# Designing an antibody against a putative mercury ion binding protein

The target, a putative mercury ion binding protein from Bacillota: MTTVKIAGMSCNHCVMGVKKALSAIPGIENLQVEIGAARLEGNVDLEAVKRAIEEEGYEVVEVA

The starting antibody Fv, with heavy and light variable domains: VH: QVQLKESGPGLVAPSQSLSITCTVSGFSFTYYVHHWVRQPPGKGLEWLGIIDAKDSAYYDSALMSRLSISKDNSKSQVFLKMNSLQSTDTAMYYCASNLHIVDLAEDYWGQGTLVTVSA VL: DVLMTQTPLSLPVSLGDQASISCRSSQILQFDDGIDLLEWYLQKPGQSPKLLIYKASNLASGVPDRFSGSGSGTDFTLKISGVEAEDLGVYYCFQQGFEPATFGGGTQLEIK

In silico complex, binder last:
Amino acid sequence: MTTVKIAGMSCNHCVMGVKKALSAIPGIENLQVEIGAARLEGNVDLEAVKRAIEEEGYEVVEVA
Amino acid sequence: QVQLKESGPGLVAPSQSLSITCTVSGFSFTYYVHHWVRQPPGKGLEWLGIIDAKDSAYYDSALMSRLSISKDNSKSQVFLKMNSLQSTDTAMYYCASNLHIVDLAEDYWGQGTLVTVSA
Amino acid sequence: DVLMTQTPLSLPVSLGDQASISCRSSQILQFDDGIDLLEWYLQKPGQSPKLLIYKASNLASGVPDRFSGSGSGTDFTLKISGVEAEDLGVYYCFQQGFEPATFGGGTQLEIK
Repeated sequence: MTTVKIAGMSCNHCVMGVKKALSAIPGIENLQVEIGAARLEGNVDLEAVKRAIEEEGYEVVEVA
Repeated sequence: QVQLKESGPGLVAPSQSLSITCTVSGFSFTYYVHHWVRQPPGKGLEWLGIIDAKDSAYYDSALMSRLSISKDNSKSQVFLKMNSLQSTDTAMYYCASNLHIVDLAEDYWGQGTLVTVSA
Repeated sequence: DVLMTQTPLSLPVSLGDQASISCRSSQILQFDDGIDLLEWYLQKPGQSPKLLIYKASNLASGVPDRFSGSGSGTDFTLKISGVEAEDLGVYYCFQQGFEPATFGGGTQLEIK
């Protein structure tokens, strides 16, 4: 399980936007998004995840 | 050290527009979201709106037709514009910058700037 | 819009007393994952607001542990054990999970 810490999210709309963007990435399983984080499993291209989040306008602060 | 400072016009005539600039220093501007909050004299806090890291702005539903929030990352500035001012818009105007990560909440406020709307 | 109702409006206390402030929302604040996005702020006289509690019960950095937050759903409480003079001011609850974000009407804590 990978936790992506995200800055710039302010409300529930931000969660929906990130969920939609990450759902389009192949290989992600068990996606959970909350204000401040995305948690995901699977064989995941983390650069694609970071890029998708940043294209939504948010900042990836840490990947663990 | 973190500082936020609002700079506004002070006195404004009715029906005119308000512009306030919030200048931010002491932290990485791009990680934070920015709120505008006002407080009429002797009254409580009123949330006006927010601009997030992707430059999307959201507003109080009653005021949204009169409000515009924007920012300039290169200058670390957040802007509030409000049109068609009335005497009921007289208030202390605050900017606040906020970072919400799953295990941390940081919150910084400016000192506020008083805007008085009078004929 | 989510209405945040605070009681009491004014709370006179003696130093060292326990104080309790209530905040009630017009709808359940829990989102998808069961987290209440409810905050408490203190505005001391002549100062800007300062965050005390986030996510209903988490102490913000540098806030003394005599402050505690509790509650869930629609009913939230801020408690101060052993009130000190520096605690004087107006306390606000705030929700920002549902747009538009909304403040409560405020509770003035004053020493009698």

The site centered on the target's G8 to C11 loop, flanked by a helix bearing N12, M16 and K19, a strand bearing K5 and A7, and the stretches V33 to A37 and E56 to V61. Numbering runs sequentially along each chain, without an antibody scheme.

All structures and binding effects here came from computation, not experiment. A script chose the substitutions, and each trial was compared with the parent, the best design up to that point.

Trial 1. Light D32→H, L37→N and G97→N altered a salt bridge to target K19, a contact with target I35 and a backbone hydrogen bond to target N12, respectively. Predicted affinity held steady, and the parent stayed. Light H32 lay against target M16, light N37 only grazed target I35, and light N97 kept the backbone bond. A new hydrogen bond from light D33 to the target V33 backbone may have offset the losses.

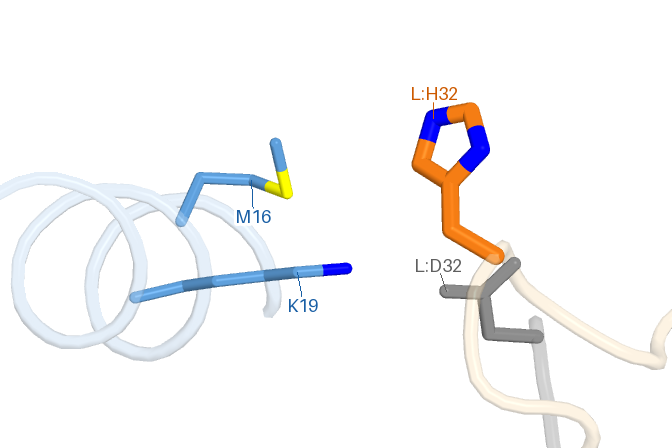
Light D32→H near target M16 and K19, with the old side chain gray, the new one orange and target residues blue. The close-ups each come from a single predicted structure, whose polar contacts are dashed; a bond that most other predictions lack is treated as absent in the text.

Trial 2. Light G97→L added a side chain to the CDR-L3 glycine whose backbone bonded to target N12. Predicted affinity fell, and no reliable bound structure emerged. Since asparagine had been tolerated, glycine did not seem essential, but a bulky nonpolar group may fit poorly here.

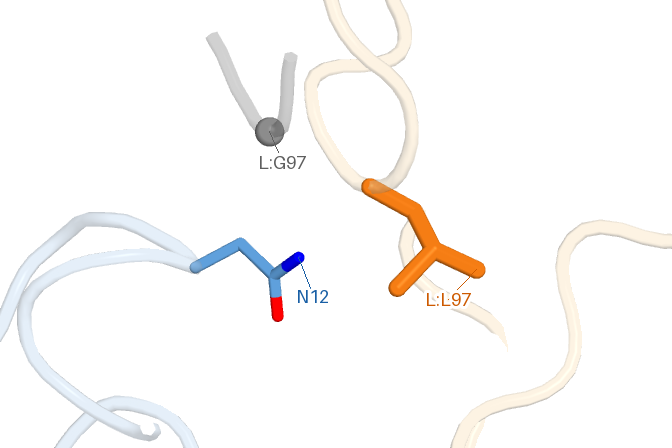
Light G97→L near target N12.

Trial 3. Heavy H100→R replaced a CDR-H3 histidine that brushed target I6, I35 and G36, while light D33→N changed a residue with no lasting contact. The pair was expected to enhance affinity and became the parent. Heavy R100 rested on target I35, light N33 met target E34, and heavy K54 gained a salt bridge to target E56. Removing a negative charge beside E34 plausibly helped, though the two substitutions were not separated.

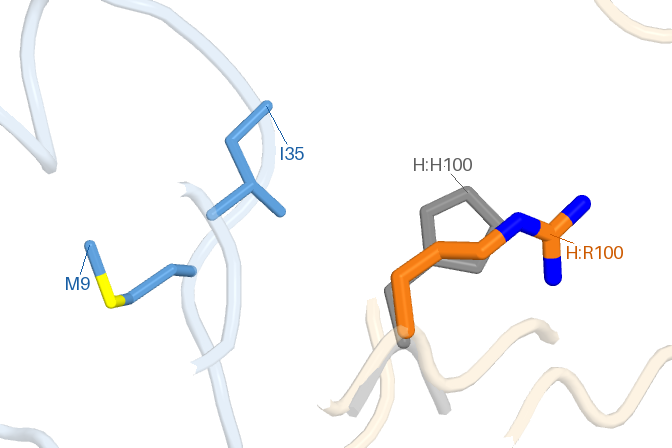
Heavy H100→R near target M9 and I35.

Trial 4. Light I35→L and K55→N changed two partners of target E34, the first a packing contact and the second a salt bridge. Predicted affinity was essentially unchanged, so neither was kept. Both new residues lost steady contact with the target, suggesting that these interactions contributed little.

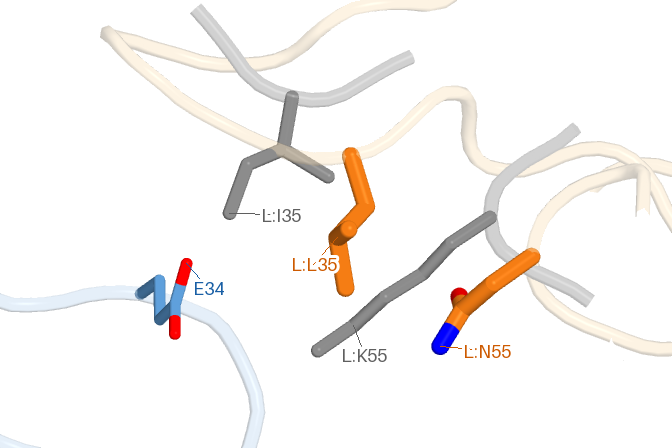
Light I35→L and K55→N near target E34.

Trial 5. Heavy Y58→N removed a ring that skimmed target H13, and light N33→R replaced another neighbor of target E34. The parent remained, with no clear shift in predicted affinity. Heavy N58 made no steady contact, and light R33 settled on target Q32 instead of pairing with E34. An opposite charge nearby did not guarantee a salt bridge.

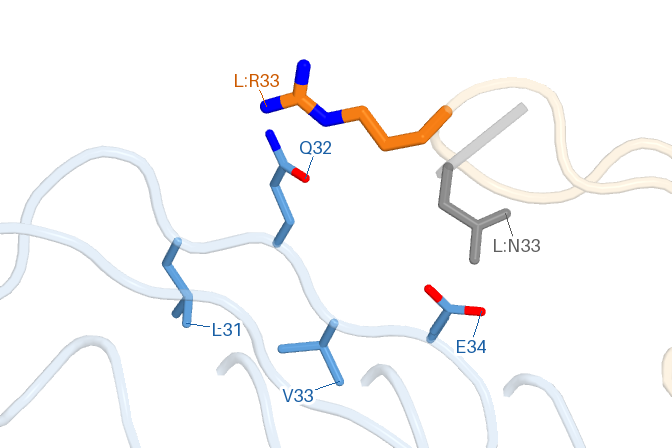
Light N33→R near target L31, Q32, V33 and E34.

Trial 6. Heavy K54→L replaced a CDR-H2 lysine that lay against target E56 and Y58, forming both a salt bridge and a backbone hydrogen bond with E56. This was expected to reduce affinity, and the variant could not be placed with confidence. Leucine can make neither polar interaction, which probably mattered beside an acidic residue.

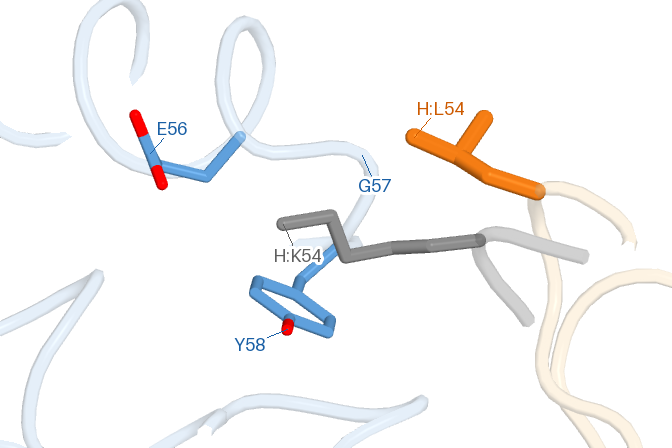
Heavy K54→L, laid onto the parent's pose, near target E56, G57 and Y58.

Trial 7. Heavy Y31→R changed a residue that touched target E59 and bonded to target G8 through its backbone. Light F31→L shrank a ring covering target N12, V15 and M16. Predicted affinity stayed level, and both were dropped. Heavy R31 formed a salt bridge with E59, but light L31 reached only N12 and light G97 lost its bonds to that residue. Gains and losses may have canceled.

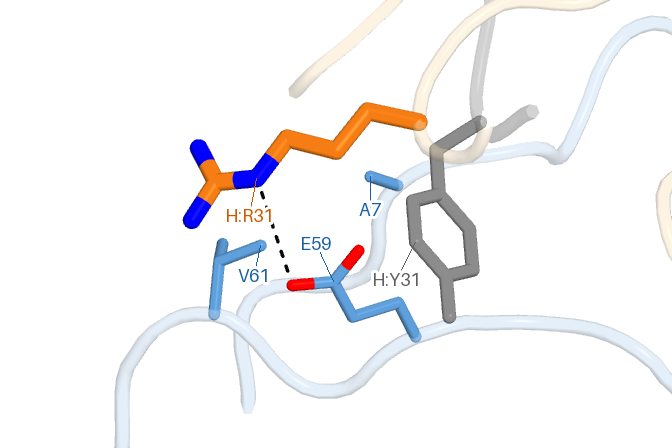
Heavy Y31→R near target A7, E59 and V61.

Trial 8. Heavy A53→Y and I101→Y put tyrosines where alanine had met target G8 and isoleucine had met target K5 and A7. Predicted affinity fell sharply, with no dependable model of the complex. Either ring might have crowded its patch, but the blame could not be assigned.

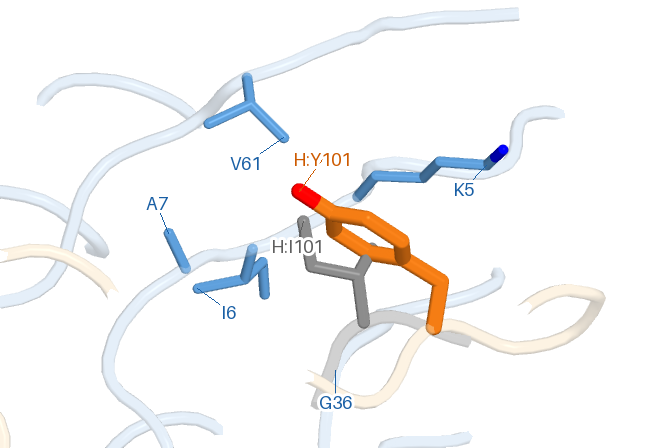
Heavy I101→Y near target K5, I6, A7, G36 and V61.

Trial 9. Heavy R100→V and I101→T shortened the side chains lying on target I35 and on target K5 and A7. Together they were expected to reduce affinity. Heavy V100 still reached target I35, but heavy T101 merely brushed target I6 and G36. Lost nonpolar packing on the strand was a plausible cause, although the missing arginine could also have counted.

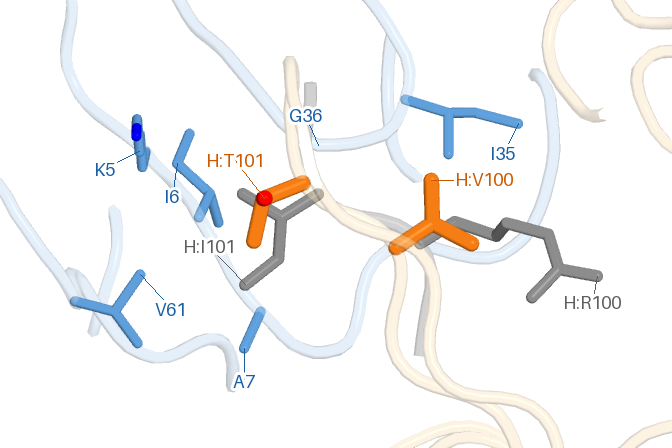
Heavy R100→V and I101→T near target K5, A7 and I35.

Trial 10. Light F31→M put a flexible chain in place of the ring on target N12, V15 and M16. Predicted affinity hardly moved, and the parent stood. Methionine kept N12 and V15, while light G97 lost a bond to N12. An aromatic ring appeared optional here.

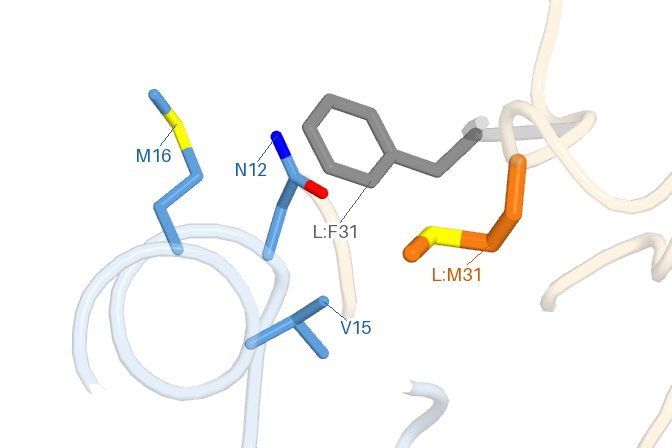
Light F31→M near target N12, V15 and M16.

Trial 11. Heavy R100→S cut back the side chain resting on target I35. Predicted affinity fell, and the binding pose became uncertain. This isolated substitution showed that the position mattered. Because valine had kept the contact in a variant that also declined, arginine's length or charge may have added something beyond that packing.

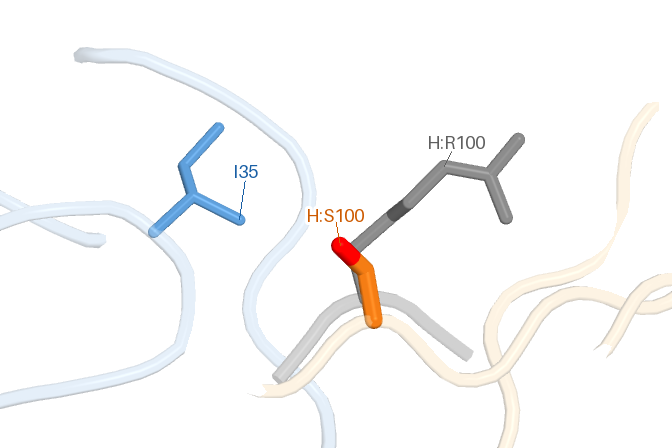
Heavy R100→S near target I35.

Trial 12. Light L37→Y changed the CDR-L1 leucine in contact with target I35. Predicted affinity rose, making this the new parent. Tyrosine preserved the packing and added a hydrogen bond to the target I35 backbone, while heavy Y31 gained contact with target A7. A long side chain with a polar tip could apparently do both jobs, unlike leucine or the shorter asparagine.

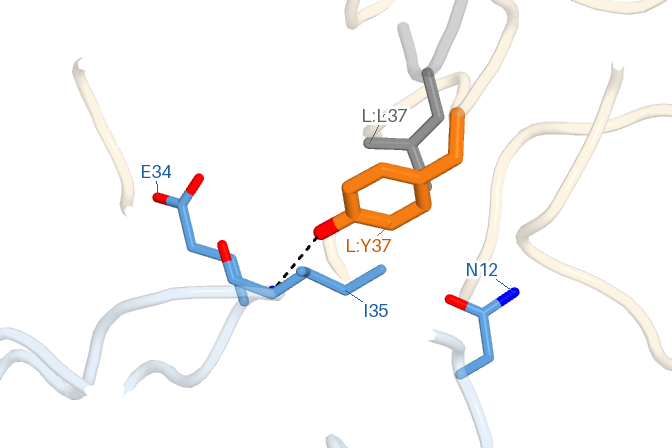
Light L37→Y near target N12, E34 and I35.

Trial 13. Heavy I50→R replaced a faint contact with target S10. Light F31→H and G97→R changed the ring on target N12 and M16 and the glycine bonded to N12. A steep fall in predicted affinity followed. Heavy R50 and light H31 hydrogen-bonded to S10 and N12, respectively, but light R97 lost steady contact, and packing on target A7, G8 and C11 disappeared. Bulk at light 97 was again a suspect, though unproven.

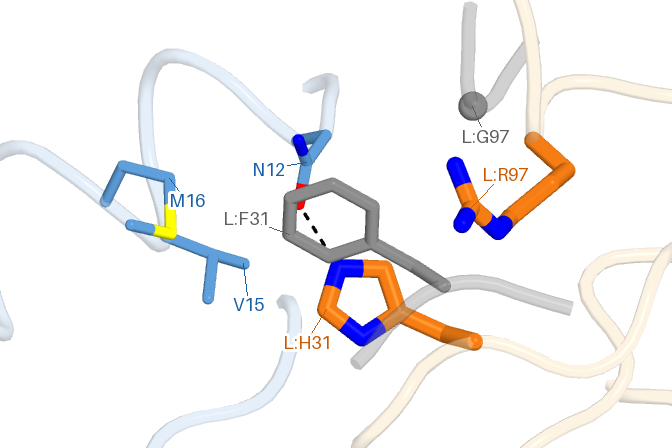
Light F31→H and G97→R near target N12, V15 and M16.

Trial 14. Light F31→L, now alone, replaced the ring on target N12 and M16. Predicted affinity was about the same, and it was not adopted. Leucine touched only N12, and light G97 again lost a bond there, so the M16 contact seemed dispensable.

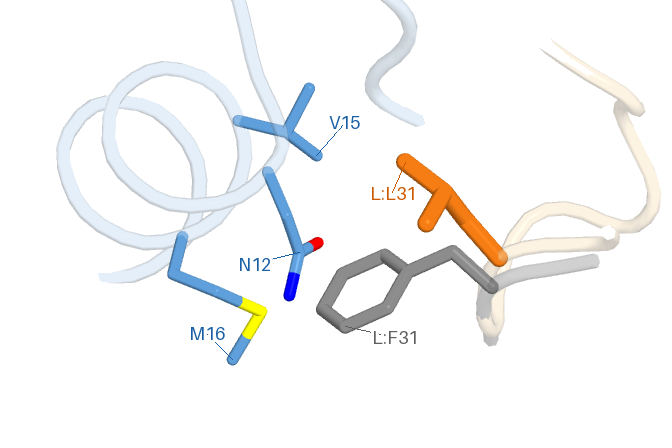
Light F31→L near target N12, V15 and M16.

Trial 15. Heavy Y31→L changed a partner of target A7, G8 and E59. With it came light F31→D, beside target N12 and M16, and light Q96→H, at a residue hydrogen-bonded to the target S10 backbone. The set left predicted affinity much as it was and was discarded. Heavy L31 retained only E59, light D31 lost steady contact, and light H96 kept the bond. Opposing effects could have been hidden in the total.

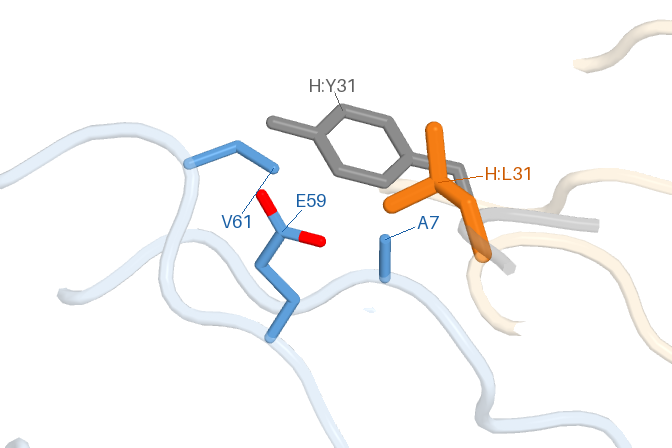
Heavy Y31→L near target A7, E59 and V61.

Trial 16. Heavy K54→R, heavy I101→Y and light F31→N altered contacts with target E56 to Y58, target K5 and A7, and target N12 and M16, respectively. They were expected to reduce affinity greatly. Heavy R54 kept the E56 salt bridge and added hydrogen bonds, and light N31 bonded to N12. However, heavy Y101 and V102 both lost packing on target K5. Tyrosine at heavy 101 had now appeared in two large declines, implicating it without isolating it.

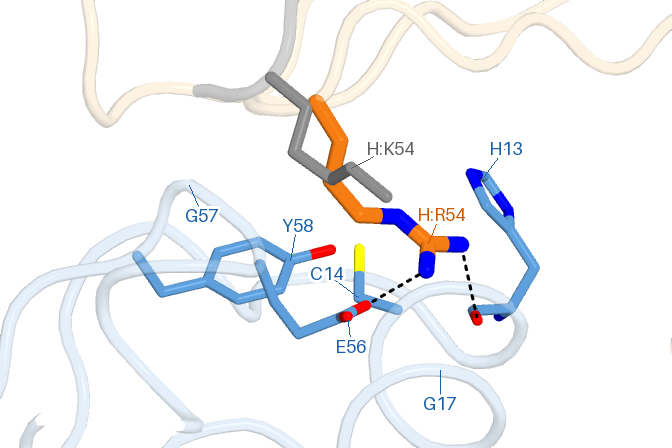
Heavy K54→R near target H13, E56, G57 and Y58.

Trial 17. Light Q96→H, by itself, replaced the glutamine bonded to the target S10 backbone. Predicted affinity rose, and the variant became the parent. Histidine made the same bond, so the contacts did not explain the gain. Its companions in trial 15 may have masked a benefit.

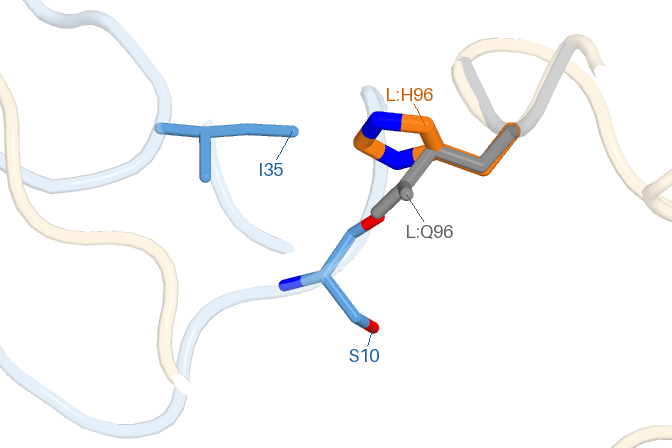
Light Q96→H near target S10 and I35.

Trial 18. Heavy Y31→L, V33→N and A53→V changed residues that lay on target A7, E59 and V61, lay on target G8 and S10, and grazed target G57, respectively. The trio was expected to enhance affinity and was kept. Heavy L31 touched only E59, heavy N33 hydrogen-bonded to the G8 backbone, and heavy V53 nestled against target G8 and Y58. Glycine leaves its backbone accessible, which may have suited a short polar partner and modest extra bulk, though no substitution earned individual credit.

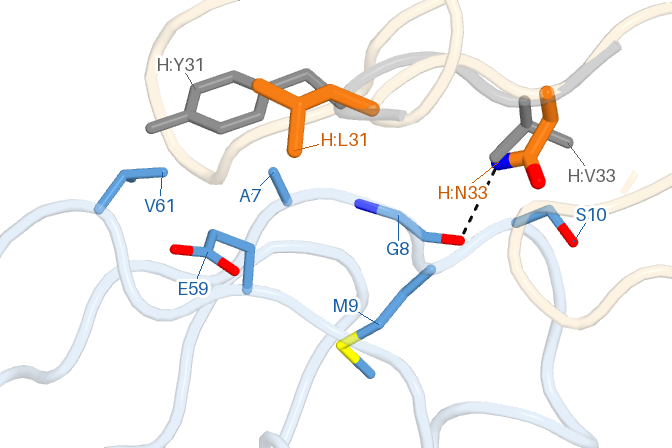
Heavy Y31→L and V33→N near target A7, G8, S10 and E59.

The best design combined heavy Y31→L, V33→N, A53→V and H100→R with light D33→N, L37→Y and Q96→H. Its predicted affinity was far above that of the start, and its interface was modeled with confidence.

Its sequence: VH: QVQLKESGPGLVAPSQSLSITCTVSGFSFTLYNHHWVRQPPGKGLEWLGIIDVKDSAYYDSALMSRLSISKDNSKSQVFLKMNSLQSTDTAMYYCASNLRIVDLAEDYWGQGTLVTVSA VL: DVLMTQTPLSLPVSLGDQASISCRSSQILQFDNGIDYLEWYLQKPGQSPKLLIYKASNLASGVPDRFSGSGSGTDFTLKISGVEAEDLGVYYCFQHGFEPATFGGGTQLEIK

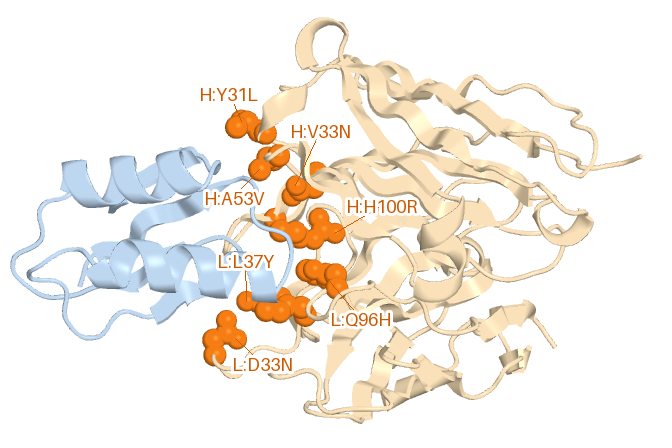
The final complex, with the target pale blue, the binder pale orange and side chains differing from the start as orange spheres.

The predictions favored meeting this target's exposed backbone with well-placed polar groups: light Y37 at target I35, light H96 at target S10 and, less certainly, heavy N33 at target G8. They also favored a medium-sized nonpolar residue at heavy 101 against target K5 and A7, lysine at heavy 54 beside target E56 to Y58, and arginine at heavy 100, although that arginine had no clear contact in the final model. Light 97, by target N12, appeared to need a small residue, and valine suited heavy 53. Heavy 31 and light 31 accepted several side chains.

The predictions argued against leucine at heavy 54 or light 97 and serine at heavy 100. On evidence from combined substitutions, they also disfavored tyrosine at heavy 53 or 101, threonine at heavy 101 and arginine at light 97. New hydrogen bonds did not rescue designs that lost packing around target K5 to G8.